# Refining a minibinder against a chemoreceptor zinc-binding protein

The target was a chemoreceptor zinc-binding domain-containing protein from Nitrosomonadales.

Target sequence: MGFFSRLFGHDEHDEEHRENIRKSIRSEINIAECIDAHMKWKGRLQSYLEGTSKEQLDPMVICRDDQCVLGKWIHGAALNYFHNDEGFHKLRSDHANFHFVAGSIVKKVQEKDLAGSDALLKSEYARASRDVIQDLTELNKHLQQSDM

Starting minibinder sequence: NQELSQRDASSAELRRVAMEQEYEYEIKLIDIRIEKARERGASPEEIRALEADRREVQAEMEAFLASQ

A model of the two together, with the target as the first chain:
């Protein structure tokens, strides 16, 4: 929203409408649940790498960034509402990278490259996780404000 | 959606706690990598690179916490 010229009472209706949409988008996501789910991936991947997990993980499914709760929100109404928001697109990009790295870890385990899988888990994955949490909590702060 | 002021305070606390946990986790993993590298006799160059990574993450965490 870069345009500033408001000559008639349209600004009041536009502001109220945007606030109503913002409230609706806020109600569609539980940030704490998204963070919790994200952090549980650390344990899931560690157990899978160690061979103590009974899960049958498919790297082609894991690498998709649109199936988890956060991913469904990102690719839903939030995508249209935030299409010009730099912070949202950073979250979207970092979230996609997180899923790509998680999928790569699973693929390396299946290829018997356990050293490579462990290296990814302890380096690229840790950074990707932090990036997503940073972006998500920053966006959540903006969602609590009425003047975006 | 009941109390904007309360939700703002909760959001700040959530961010601080979550980010601190992520930084601490990342540093713990780097420390493990350093320990394992020393055990296998890794080159001084590899050890220094890992120690530089640790210093960078530590500095980022300290800057983040100071800004909270």
């Amino acid at each position: 929203m870069g345009f500033f010229s408001r000559l008639f009472g349209h600004d009041e209706h536009d502001e109220e409408h945007r606030e109503n949409i913002r409230k609706s988008i806020r109600s569609e996501i539980n940030i704490a649940e998204c963070i919790d789910a994200h952090m549980k991936w650390k344990g899931r991947l560690q157990s899978y790498l160690e061979g103590t997990s009974k899960e049958q993980l498919d790297p082609m499914v894991i690498c998709r960034d649109d199936q988890c709760v956060l991913g469904k929100w990102i690719h839903g109404a939030a995508l249209n509402y935030f299409h010009n928001d730099e912070g949202f697109h950073k979250l979207r990009s970092d979230h996609a990278n997180f899923h790509f790295v998680a999928g790569s870890i699973v693929k390396k385990v299946q290829e018997k490259d356990l050293a490579g899988s462990d290296a990814l888990l302890k380096s690229e994955y840790a950074r990707a996780s932090r990036d997503v949490i940073q972006d998500l909590t920053e966006l959540n702060k903006h969602l609590q404000q009425s003047d975006m | 959606n009941q109390e904007l002021s309360q939700r703002d305070a909760s959001s700040a606390e959530l961010r601080r706690v979550a980010m601190e946990q992520e930084y601490e986790y990342e540093i713990k993993l780097i420390d493990i990598r350093i320990e394992k590298a020393r055990e296998r006799g890794a080159s001084p160059e590899e050890i220094r690179a890992l120690e530089a990574d640790r210093r960078e993450v530590q500095a980022e965490m300290e800057a983040f916490l100071a800004s909270q």

Every structure and binding outcome here was predicted, and none was measured.

## The N-terminal loop and the first helix

The first candidate carried R7M, replacing a loop arginine that lay against target Q144. The predicted verdict was a gain, and this became the current lead. M7 made no lasting contact, but binder L4 gained a backbone hydrogen bond to target D36 and binder S5 met target E33, while binder L14 left target I35. The benefit probably came from the loop settling differently.

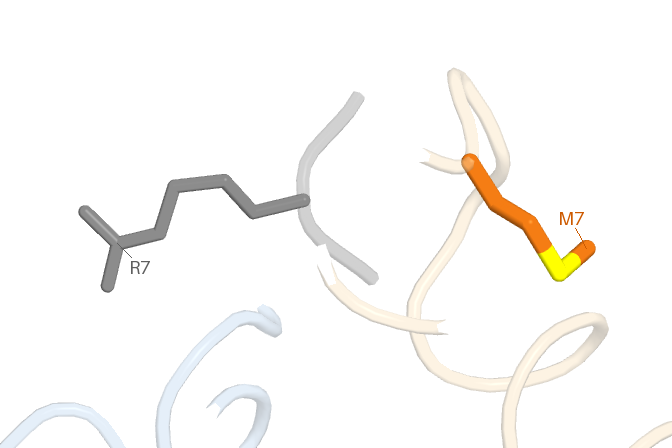
R7M, with the old binder overlaid on the new pose, the old side chain gray and the new one orange; target residues, blue in other close-ups, are too distant to appear. In every panel, a dashed line is a polar contact in that particular model; the description keeps to bonds found in a majority of the models.

M19Y changed a helix 1 methionine nestled against target R130, I133 and Q134. This variant was expected to bind more weakly than the current lead. The binder adopted another pose, leaving Y19 without a steady partner. A rigid ring may have fitted poorly where a flexible chain had lain.

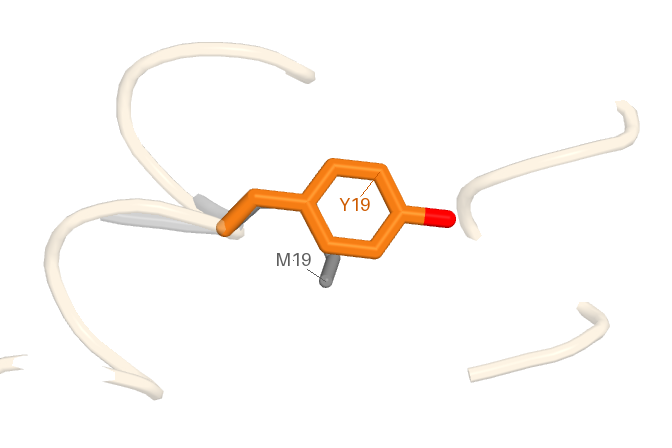
M19Y, with the old binder overlaid on the new pose and no target residue nearby.

The next candidate combined S11K, M19H, L29F and E60A. On the target, the old serine touched Q144, the methionine R130, I133 and Q134, and the leucine K122, while the glutamate formed a salt bridge with R130. The computed outcome was a loss of binding. In a different pose, K11 grazed target S104, F29 met target H83 and H89, and H19 and A60 had no stable contacts. No single substitution could be blamed.

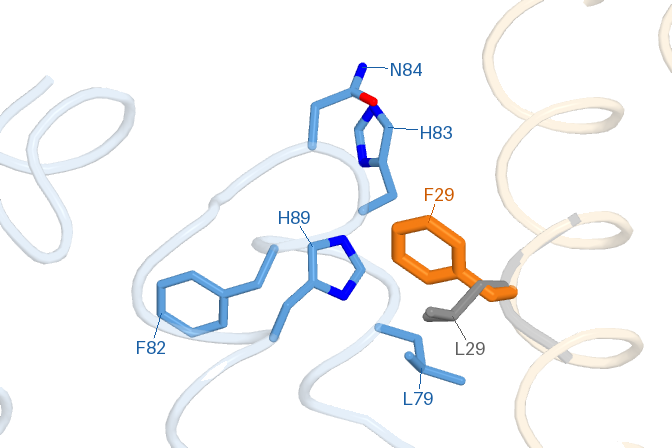
L29F near target H83 and H89, with the old binder overlaid on the new pose.

## The helix beside target K42 and I133

Y25M replaced a helix 1 tyrosine resting on target K42. Applied to this binder, it was predicted to be highly detrimental. No reliable pose emerged, suggesting that methionine could not stand in for the ring in this setting.

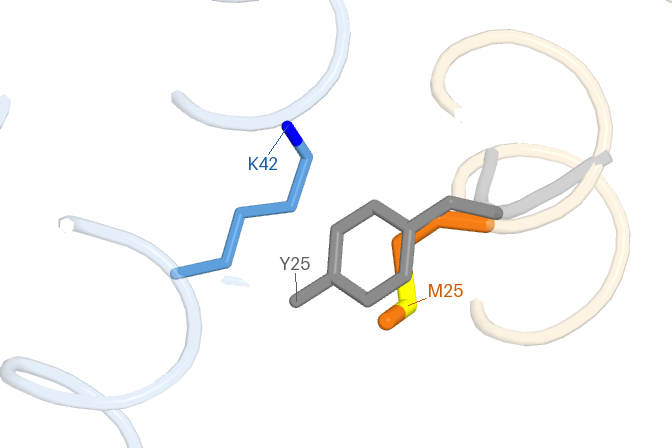
Y25M beside target K42, with the variant overlaid on the earlier pose.

E22M altered a glutamate that formed a salt bridge with target K42 and hydrogen bonds to target S129 and the R130 backbone, while also lying against target M39 and I133. The prediction amounted to a loss for binding. The binder moved, and M22 only brushed target R92. Methionine has similar reach but no carboxylate, so the lost polar bonds had probably helped to locate the helix.

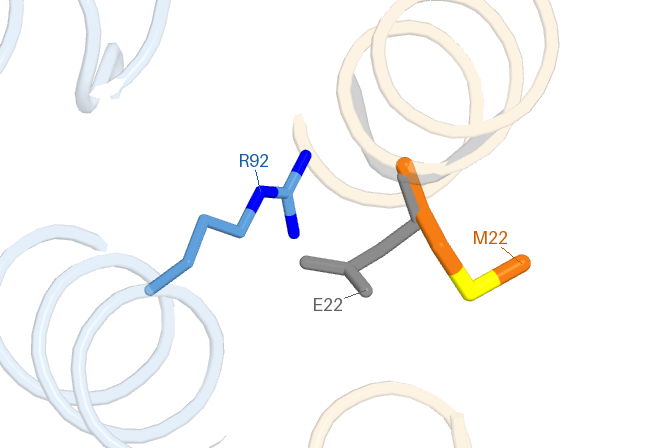
E22M near target R92, with the old binder overlaid on the new pose.

E3A, R15L, A18T and L29I were tried together. Binder E3 had paired with target K40, R15 had hydrogen-bonded to target T137 and the Q134 backbone, A18 had skimmed target I35, M39, I133 and T137, and L29 had touched target K122. The modelled verdict was a loss. The pose changed, with A3 free, L15 grazing target F100, T18 pressing on it, and I29 against target H89. Removing two charged side chains may have loosened the original placement, although their effects were not separated.

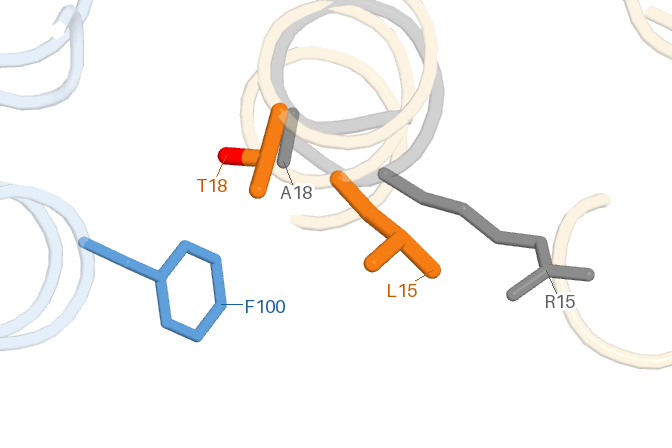
R15L and A18T near target F100, with the old binder overlaid on the new pose.

## Where the loop meets the helix

A9L enlarged a loop alanine that had no consistent target contact. Binding was expected to be stronger than the current lead's, and A9L was carried forward with R7M. L9 also stayed clear of the target, but binder L14 regained target I35. The effect was presumably indirect, perhaps through the shape of the loop.

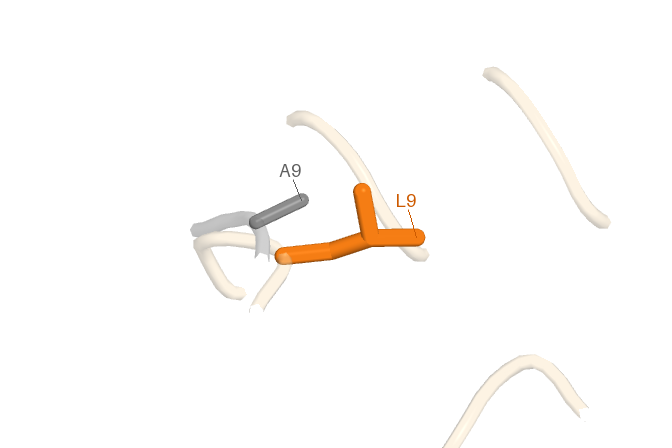
A9L, with no target residue close enough to draw.

S11N replaced the serine lying against target Q144. The predicted outcome was a loss of binding. N11 hydrogen-bonded to target N140 and the T137 backbone, but binder E22 lost its hold on target R130, and binder L29 left target K122. New bonds at one end of the helix may have cost contacts farther along.

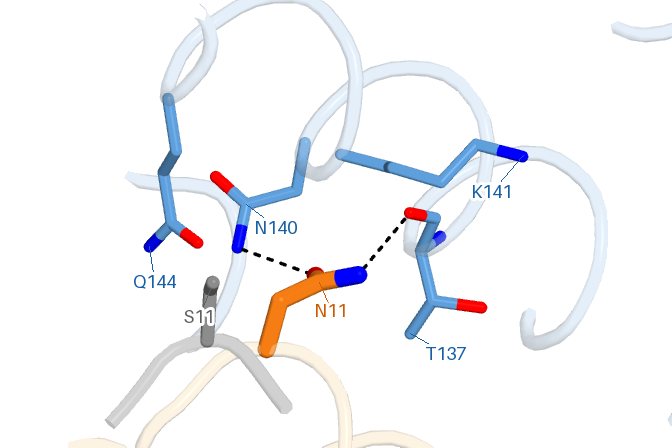
S11N among target T137, N140, K141 and Q144.

S5A changed a loop serine that touched target A32 and E33 and bonded to target D36 through both backbone and side chain. In this binder, it was predicted to be detrimental. A5 kept the packing and the backbone bond, making the missing hydroxyl bond the likely cost.

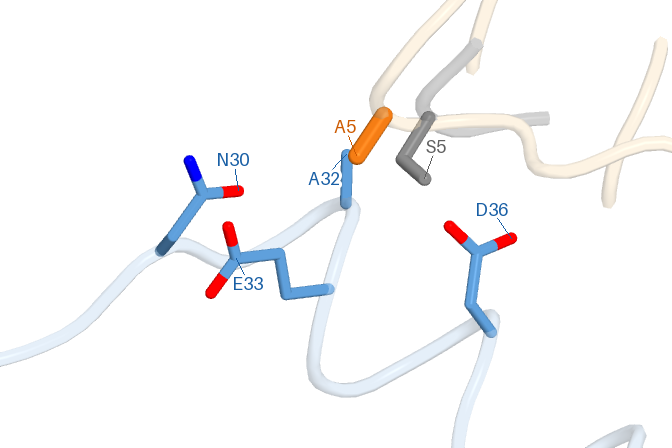
S5A beside target N30, A32, E33 and D36.

## Along the binding face of helix 1

R15L, A18I, E22I and L29M came as a set. Binder R15 had engaged target T137 and E138, A18 had sat lightly by target I35 and I133, E22 had bonded to target K42, S129 and R130, and L29 had touched target K122. The prediction pointed to a large loss for binding. No dependable pose was found. Losing the E22 carboxylate plausibly contributed, though any of the other substitutions could have added to the damage.

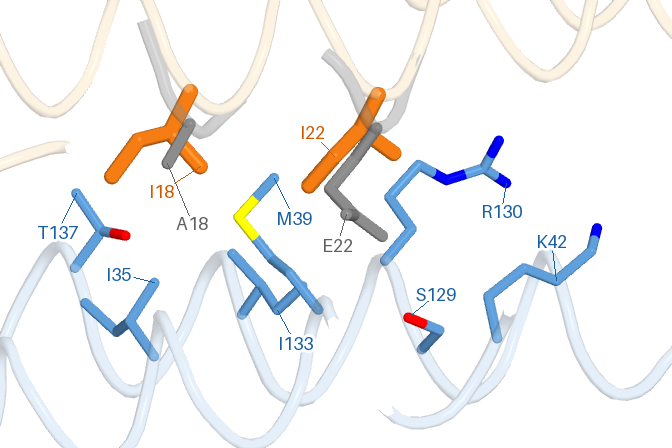
E22I and A18I with target I35, M39, K42, S129 and I133.

A18E alone changed the alanine that skimmed target I35, M39, I133 and T137. The computed verdict was a heavy loss. The binder took a different pose in which E18 found no steady partner. This largely nonpolar patch probably could not accommodate a longer, charged side chain.

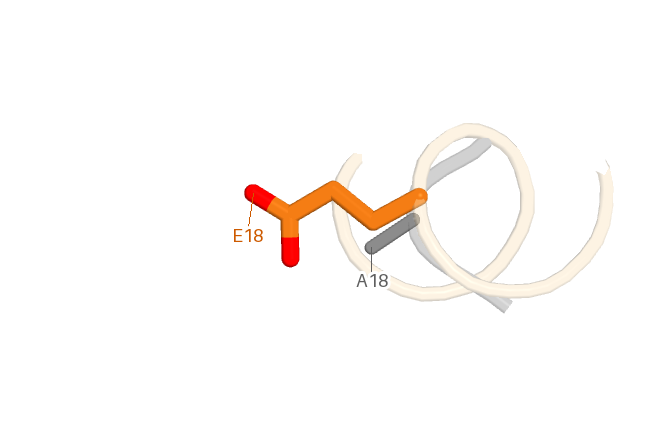
A18E, with the old binder overlaid on the new pose and no target residue nearby.

Y25I replaced the tyrosine, which now lay against target K42 and A126. This variant was expected to bind far more weakly than the current lead. I25 still touched target K42 but not A126, and other contacts rearranged, with binder R15 losing its salt bridge to target E138. The branched side chain may have seated the helix differently, but the contacts did not explain so large a drop.

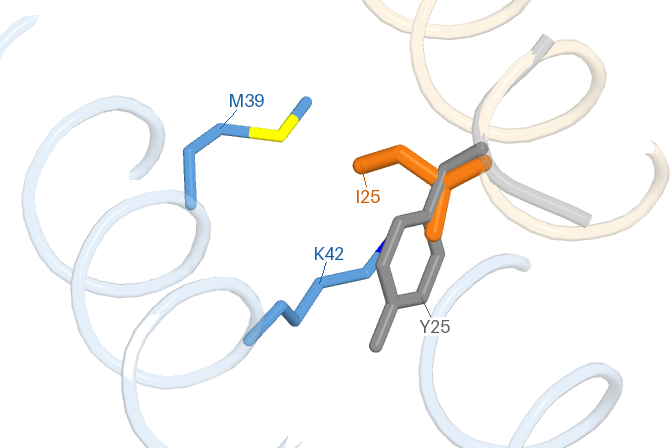
Y25I beside target M39 and K42, with the old binder overlaid on the new pose.

R15Y exchanged the arginine that hydrogen-bonded to target T137 and paired with target E138. The predicted outcome was no real change in binding, so the current lead stayed. Y15 lost both bonds but still rested on target T137. Those bonds were apparently dispensable, or were offset by new packing such as binder L4 against target I35.

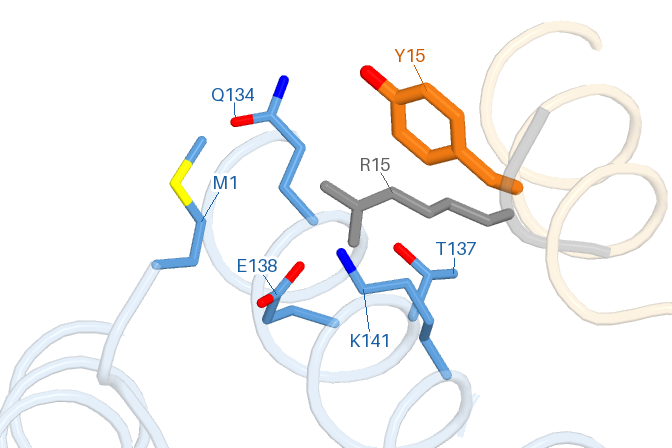
R15Y near target Q134, T137, E138 and K141.

## Loop and helix contacts across the site

Another candidate joined S5A, S11N, R15K and Y25S. Binder S5 had bonded to target D36, S11 had touched target Q144, R15 had engaged target T137 and E138, and Y25 had covered target K42 and A126. Applied together, the substitutions were predicted to be beneficial, and all four entered the current lead.

The pose shifted. A5 kept its backbone bond to target D36, N11 hydrogen-bonded with target T137, N140 and Q144, K15 lay on target T137, and S25 touched target K42. Because S5A and S11N had each fared worse alone, the substitutions appeared to depend on one another. A small residue at position 25 may have let the helix settle in a way that suited N11, but no candidate isolated that effect.

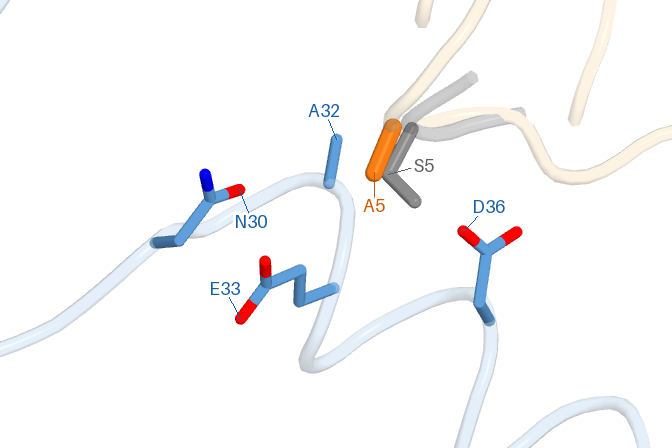
S5A, one of the four substitutions, beside target N30, A32, E33 and D36.

K15N, Q21L, E22Q and F64H followed. Binder K15 had rested on target T137, Q21 and F64 had grazed target M39 and Q134 respectively, and E22 had bonded to target K42 and S129. As modelled, the set was a severe loss for binding. It yielded no trustworthy pose. Neutral glutamine cannot form the salt bridge to target K42, a plausible cause that could not be separated from the other changes.

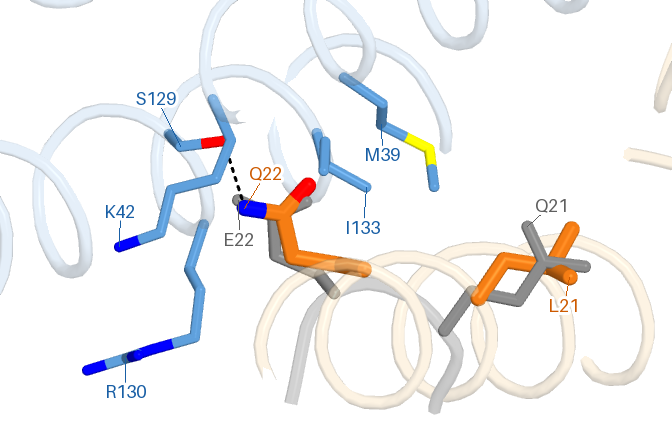
E22Q and Q21L with target M39, K42, S129, R130 and I133.

E3S shortened a loop glutamate that paired with target K40 while lying against the like-charged target D36. The predicted verdict was a loss. S3 hydrogen-bonded to target D36, but the salt bridge was gone. That attraction had apparently outweighed the nearby repulsion.

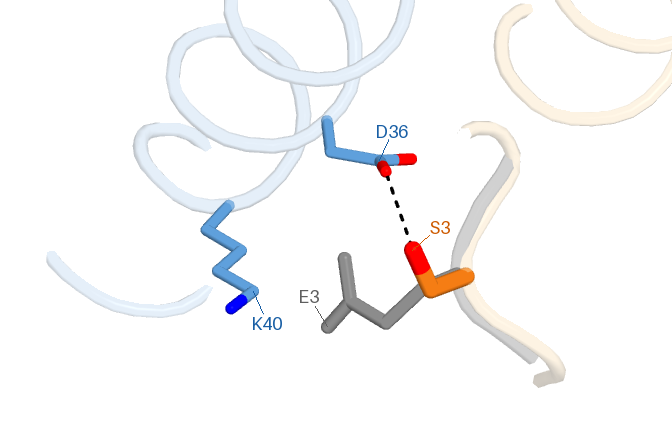
E3S beside target D36 and K40.

M19W revisited the methionine lying against target R130, I133 and Q134. Binding was expected to be far weaker than the current lead's. The binder could not be placed with confidence, which, as with tyrosine, suggested that this site tolerated aromatic rings poorly.

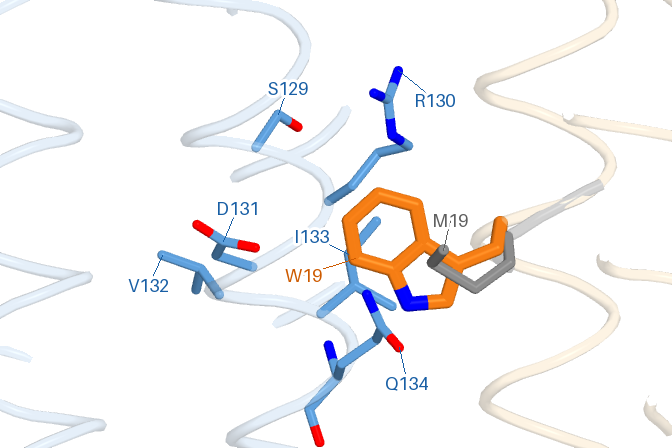
M19W near target R130, I133 and Q134, with the variant overlaid on the earlier pose.

## What the target wants from a binder

The best design carried S5A, R7M, A9L, S11N, R15K and Y25S. It had a confidently modelled interface and was predicted to bind far better than the starting design.

Final sequence: NQELAQMDLSNAELKRVAMEQEYESEIKLIDIRIEKARERGASPEEIRALEADRREVQAEMEAFLASQ

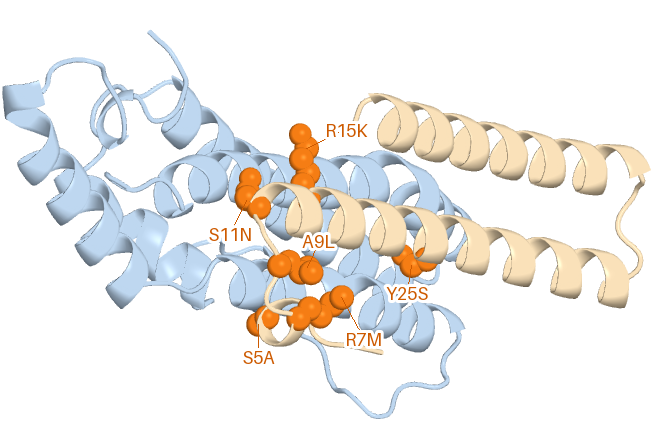
The final complex, with the target pale blue, the binder pale orange and the side chains that differ from the start as orange spheres.

At the centre of the interface, the predictions favored a glutamate at binder position 22 for target K42 and S129, a flexible methionine at 19 against target R130, I133 and Q134, and a small alanine at 18. Around them, the best design placed leucines at 4 and 14 on target I35 and at 29 on target L121. It also matched charges, pairing binder E3 with target K40, binder E26 and E60 with target R130, binder R33 with target D118, and binder D53 with target K122. Of these outer pairs, only the first was probed by a single substitution.

The predictions also favored methionine at 7 and leucine at 9, seemingly indirectly, while position 15 tolerated different side chains that kept contact with target T137. Binder A5, N11, K15 and S25 were favored as a group and are best transferred together. The predictions argued against aromatic rings at 19, a negative charge at 18, removal of the carboxylate at 3 or 22, and methionine or isoleucine as a lone replacement for the tyrosine at 25.